# Editing a minibinder against a PIN domain-containing protein

A lysine on a helix of the target, a PIN domain-containing protein, offered a binder two kinds of chemistry: a long hydrocarbon stem to lean on and a charged tip to pair with. The starting design, a helical minibinder of 92 residues, used both. All structures and effects on binding described here were computed predictions, not measurements.

Target sequence: MNTVANLSEDLEQIKTIFFDTAPIIYYIEANPIFGHLAKEVMDKVQSGELIAFSSVITLTEVLPKPINMGKKDLADRFVKFLKNGKNFNLMEISVNIGEKAGRLRGKYPALRSMDAIQISAALNAKADIFLTNDNKLKQIKEIKVIVLKDYLKNE

Starting binder sequence: SAFREFFRAFRRLAREVYRRYGDDQVYAVARKADEEAEFYLNADDIEENAWLLEYYEAAFEYLRRNRAMRRARGTREYRRVERAYRRYYGRR

Backbone model:
Amino acid sequence: MNTVANLSEDLEQIKTIFFDTAPIIYYIEANPIFGHLAKEVMDKVQSGELIAFSSVITLTEVLPKPINMGKKDLADRFVKFLKNGKNFNLMEISVNIGEKAGRLRGKYPALRSMDAIQISAALNAKADIFLTNDNKLKQIKEIKVIVLKDYLKNE
Amino acid sequence: SAFREFFRAFRRLAREVYRRYGDDQVYAVARKADEEAEFYLNADDIEENAWLLEYYEAAFEYLRRNRAMRRARGTREYRRVERAYRRYYGRR
């Protein structure tokens, strides 16, 4: 308990948040470990306390698993949420975002292409934080990165 | 692939732990792994989609502190997961 950060407290002073793919999946699928944390953030989006962003990269990443598994209803839920979610903005990837992503990969050689594009979309939106479950993305200095698993409580 | 070996081992361990000790969170994770097994064990390009892998990495890292999972330390199943995870994680 004493070593676990408080997610609601860390979100009190911010207005905008960019969602990486994994938190979206955890929210929509009600993930047994992370779903409650993702929901906590998304409840603040639904209320208007936070304005959320993600990008079309997220759209391309959420669909392969439900499609392969024949779960059309789940795939449709992802698409409907990403396109129509309240206070949720799905960004296209512009030339400027692409250039920014390339420059980030030069600065951070181990940064994967899709991660660089997501981070660059977040920077283009001037999001206050980038929400992910990938601990490696904490290396990025250009935006504050919050990793969901850091907020899990010990048993 | 290294991820497939880890996933297979983790799924087996999670099923055994919930069978023996009945932990609700381990059960939910094992059920989800069972539902997704065909996809993860058969997909050719899964490692190119980092988010697909992140859940089970994070699930294992979290659950190794879970009471029921801790009771399985020292078992063959648990050692298999740790070896497979080290191989998988070291290649990322």

That lysine was target K65. From the binder's second helix, E36 formed a salt bridge with it while F39 and Y40 rested against it. Earlier in that helix, A28, V29 and K32 met the target loop carrying P32 and I33. The binder's third helix set W51 against target T21, I25 and E61, and brought Y55 and Y62 up to target I33 and its neighbours.

## E35D

Predicted affinity for the E35D variant stayed about the same. Binder E35, on the second helix, only grazed target M69 and K71, whereas the shorter aspartate formed a salt bridge with K71. Ion pairs at the rim of an interface compete with water, which may explain why this one brought no clear gain. The starting design was retained.

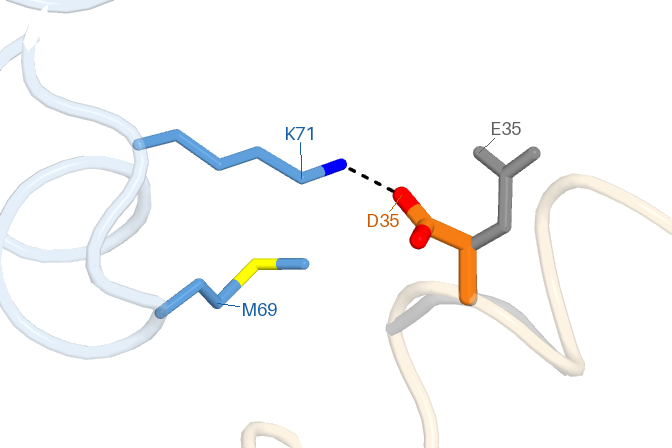
Binder edit E35D, with the old side chain in gray, the new one in orange, and target M69 and K71 in blue. Each close-up shows one of several predicted models, with close polar atoms joined by dashes; the description keeps to bonds found in a majority of the models.

## T75S

With T75S, affinity for the target was expected to stay put. The edit removed a methyl group from a binder loop, where neither threonine nor serine kept up any contact with the target. It was not carried forward.

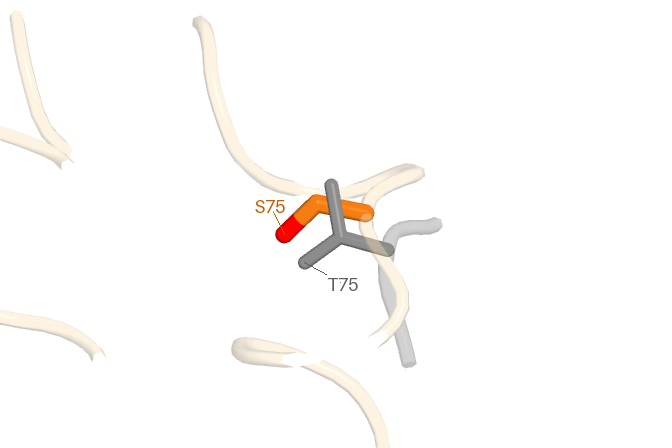
Binder edit T75S, with no target residue near enough to be drawn.

## N66R

As for N66R, this variant was predicted to bind more tightly than the starting design. Binder N66, in the loop after the third helix, had no consistent partner, but arginine lay against E155 at the end of the target chain. Elsewhere, binder Q25 gained a hydrogen bond to the backbone of target P32. A long, positive side chain plausibly suited the acidic terminus, although the contact at this stage was packing rather than a salt bridge. The variant became the best design so far.

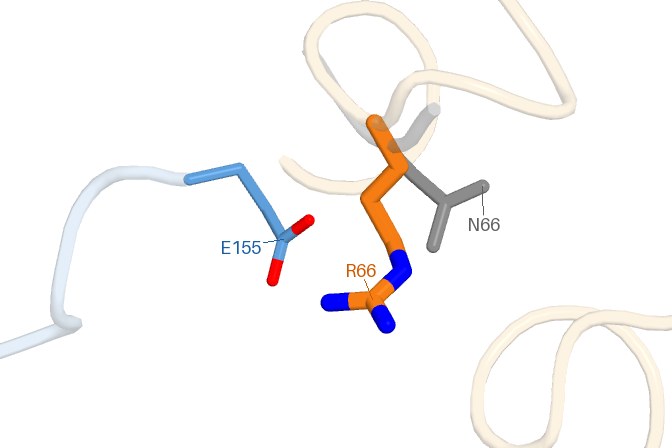
Binder edit N66R beside target E155.

## A28V

In the presence of A28V, modelled binding appeared greatly diminished. Alanine and valine both sat against target P32 from the binder's second helix. With valine, however, binder Q25 and K32 lost their contacts with that proline, and binder F39 lost target M69. New contacts from binder E47 to target R112 and binder W51 to target K65 did not compensate. The branched side chain probably wedged the helix out of a close fit, and alanine was kept.

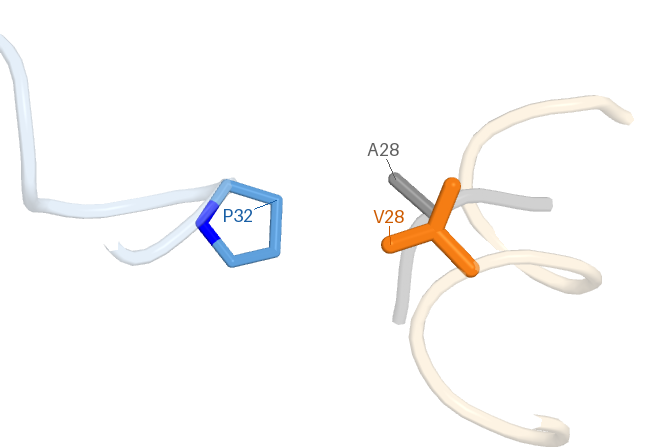
Binder edit A28V beside target P32.

## F39D

Next came F39D, which badly hurt predicted binding. On the binder's second helix, the F39 ring had covered target K65, N68 and M69, while aspartate reached only M69. Binder Y40 gained a hydrogen bond to target K65, but binder E36 stopped packing against target K65 and M69. An acid near a lysine can look attractive, yet this patch seemed to need a broad nonpolar face more. The edit was dropped.

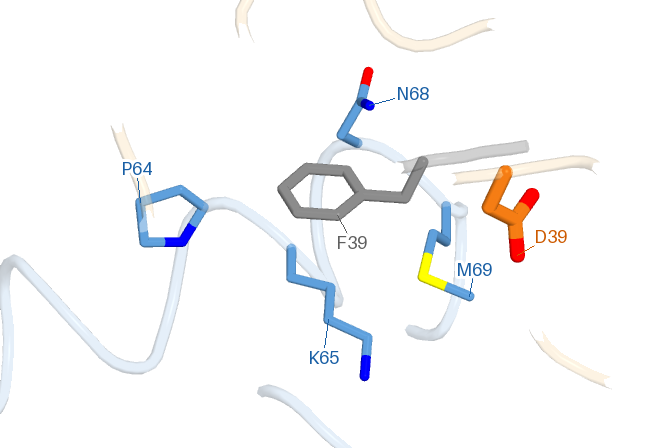
Binder edit F39D with target P64, K65, N68 and M69.

## R65Q

Predicted affinity for the R65Q variant went up. At the end of the binder's third helix, R65 had brushed target N154 and E155, and glutamine merely brushed E155. Farther away, binder W51 gained packing against target K65. The faint local contacts did not explain the improvement, though a small change in how the helix sat may have contributed. The best design so far now carried N66R/R65Q.

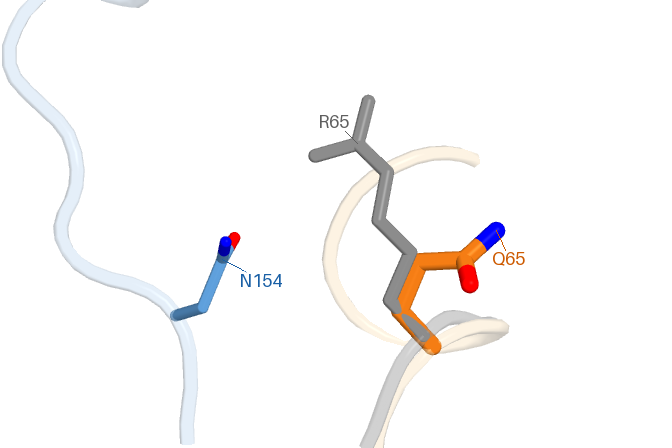
Binder edit R65Q near target N154.

## W51Y

With W51Y, affinity was expected to remain about level with the best design so far. Binder W51, on the third helix, had rested on target T21, A22, I25 and K65. Tyrosine kept T21 and I25, and both packed against target E61 and hydrogen-bonded to its backbone, while binder L52 picked up target K65. One aromatic ring apparently stood in for another through a roughly even exchange of contacts. Tryptophan stayed.

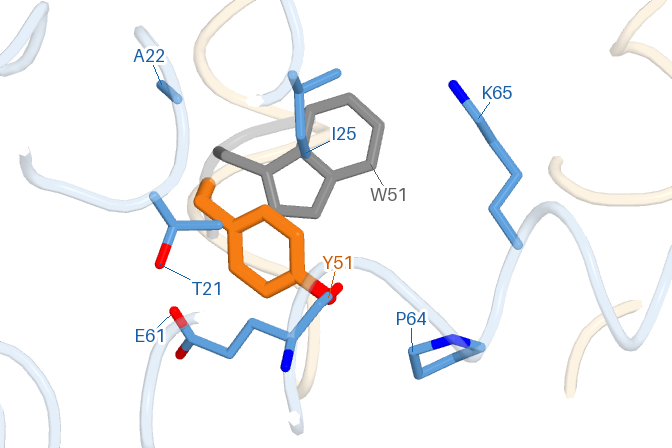
Binder edit W51Y among target T21, A22, I25, E61, P64 and K65.

## Y62M

As for Y62M, the variant was predicted to bind far more loosely. From the binder's third helix, Y62 had spanned target I33 and L152, but methionine held only I33. Binder E36 also lost its packing against target K65 and M69, although binder E38 and Y55 gained contacts. The rigid ring may have tied the target's loop to its tail in a way that a flexible chain could not. Tyrosine was retained.

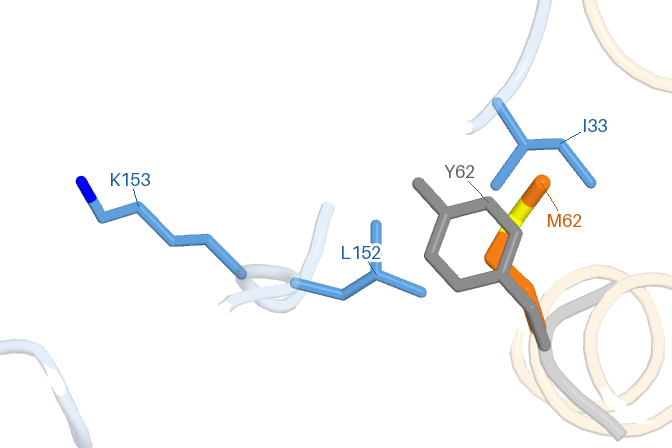
Binder edit Y62M with target I33, L152 and K153.

## K32Y

In the presence of K32Y, computed binding appeared diminished. Binder K32, on the second helix, had formed a salt bridge with target E29 and touched target P32, at the price of lying near the like charge of target K65. Tyrosine removed that repulsion, kept P32 and hydrogen-bonded to both E29 and K65, but binder A28 came away from the proline. The lost ion pair, the added bulk or both probably outweighed the new bonds. The edit was set aside.

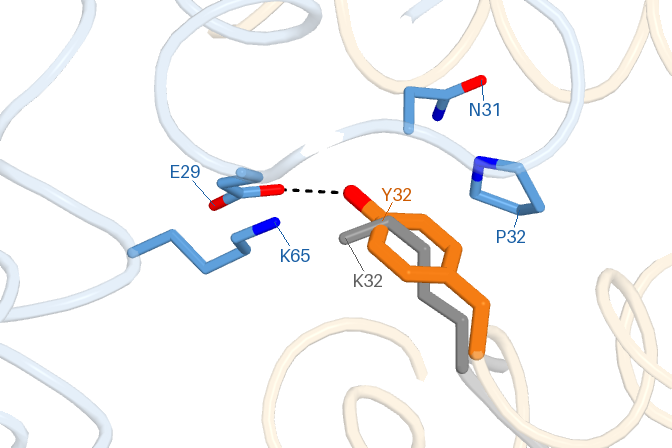
Binder edit K32Y with target E29, N31, P32 and K65.

## R66N

Then came R66N, which restored the original loop residue while keeping binder Q65. It hurt predicted binding severely. In the best design so far, binder R66 both packed against target E155 and formed a salt bridge with it, whereas asparagine offered only a hydrogen bond. The bond from binder Q25 to target P32, which had arrived with arginine, left with it. This reversal supported the inference that reach and positive charge mattered here, and arginine stayed.

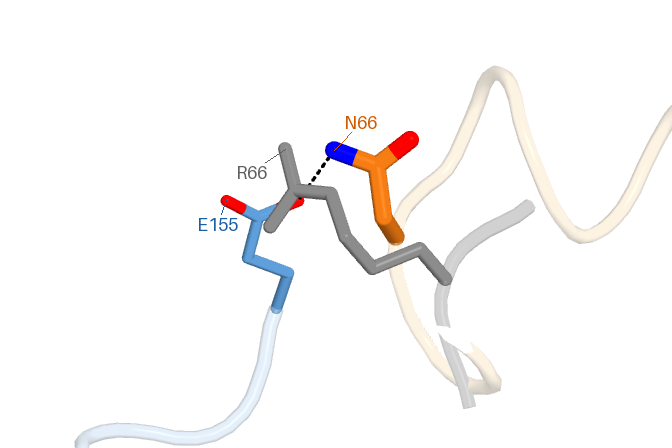
Binder edit R66N beside target E155.

## E36I

Predicted affinity for the E36I variant went down sharply. Binder E36, on the second helix, had lain against target K65 and M69 and paired with the lysine's charge, despite the nearby acid of target E29. With isoleucine, the binder could not be placed reliably on the target, so there were no new contacts to interpret. Loss of the salt bridge was one plausible cause. Glutamate was kept.

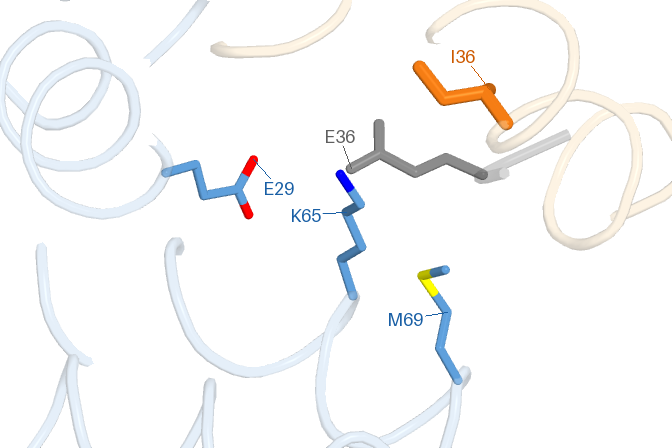
Binder edit E36I with target E29, K65 and M69.

## Q65H

With Q65H, affinity was expected to decrease greatly. At the end of the binder's third helix, histidine only skimmed target E155, just as glutamine had. Binder W51, L52 and Y55 even gained packing elsewhere, so the contacts did not account for the drop. Glutamine remained in the best design so far.

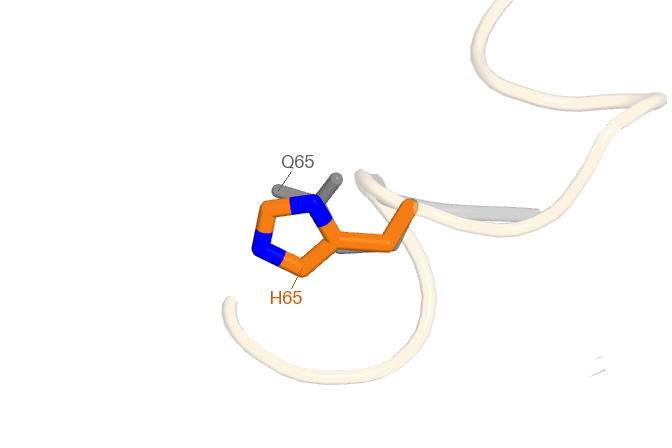
Binder edit Q65H, with no target residue close enough to be shown.

## E47V

In the case of E47V, the binder was predicted to hold the target more loosely. Binder E47, in the loop before the third helix, had made glancing contact with target R112. Valine had no lasting partner, and binder W51 lost its packing against target K65. The edit may have removed a weak charge attraction or shifted the start of the helix. It was not adopted.

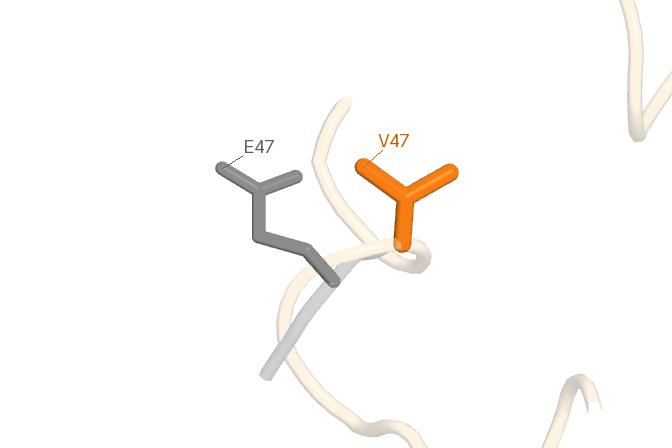
Binder edit E47V, with no target residue within drawing range.

## E36Y

In the presence of E36Y, modelled binding appeared much diminished. Tyrosine at this second-helix position still leaned on target K65, and it replaced the repulsion from target E29 with a hydrogen bond. However, it gave up the K65 salt bridge and the contact with target M69, while binder K32 slipped off target P32. A neutral ring seemed a poor substitute for the charged side chain, and the edit was dropped.

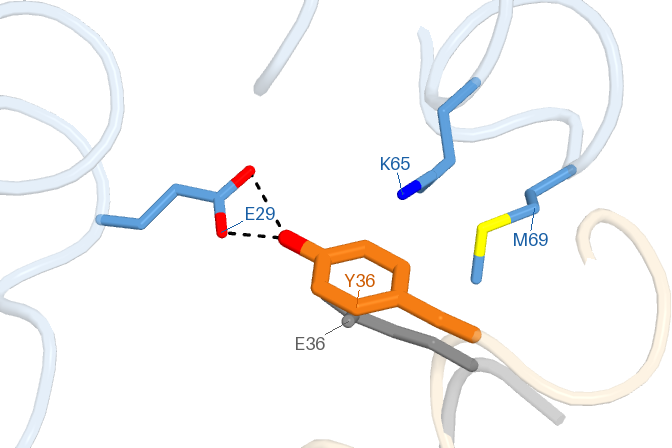
Binder edit E36Y with target E29, K65 and M69.

## E36K

Next came E36K, which greatly hurt predicted binding. Lysine could in principle have paired with target E29, but it also put a positive charge where binder E36 had paired with target K65. No trustworthy arrangement of the complex emerged, so repulsion remained an inference. Isoleucine, tyrosine and lysine all removed the negative charge, the simplest shared explanation for their outcomes. Glutamate stayed.

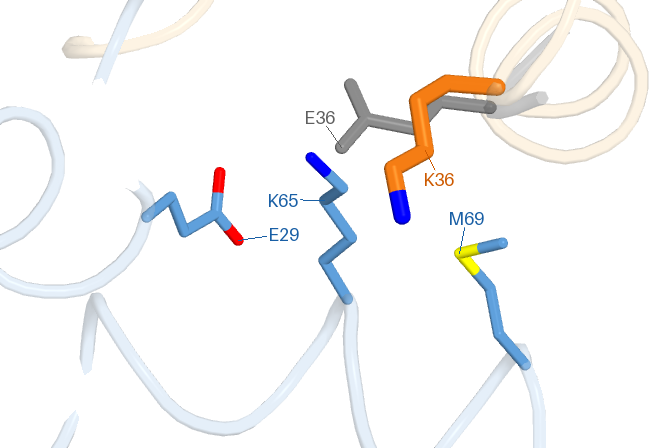
Binder edit E36K with target E29, K65 and M69.

## The resulting design

The best design overall carried N66R/R65Q. Its predicted binding was far better than that of the starting design, and its interface was modelled with confidence. Target E155 was held by both the side chain of binder R66 and the backbone of binder R67.

Final binder sequence: SAFREFFRAFRRLAREVYRRYGDDQVYAVARKADEEAEFYLNADDIEENAWLLEYYEAAFEYLRQRRAMRRARGTREYRRVERAYRRYYGRR

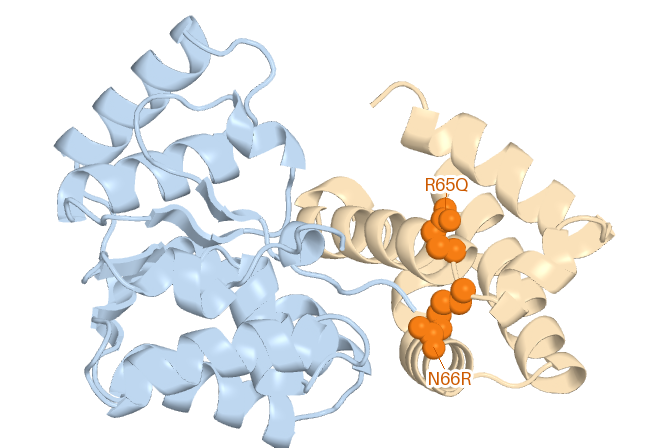
The whole final complex, with the target in pale blue, the binder in pale orange, and the edited binder side chains Q65 and R66 as orange spheres.

## What this target wants from a binder

Around target K65, the predictions favored complementary charges backed by aromatic packing: glutamate at binder position 36 for the lysine, lysine at binder position 32 for target E29, and phenylalanine at binder position 39 across target P64, K65, N68 and M69. Against target P32, they preferred a small alanine at binder position 28.

Along the binder's third helix, they favored an aromatic at position 51, where tryptophan and tyrosine did about equally well, and tyrosine at position 62 to span target I33 and L152. Binder Y40 and Y55 also lined the interface but were never edited. Near target E155, the preferred binder residues were arginine at 66 and, for reasons the contacts left unclear, glutamine at 65.

The binder edits to avoid, on these predictions, were those that removed the acid at 36, added bulk at 28, gave up the rings at 39 or 62, or put histidine at 65 or asparagine at 66. Replacing the charged residues at 32 and 47 carried a smaller but clear predicted cost.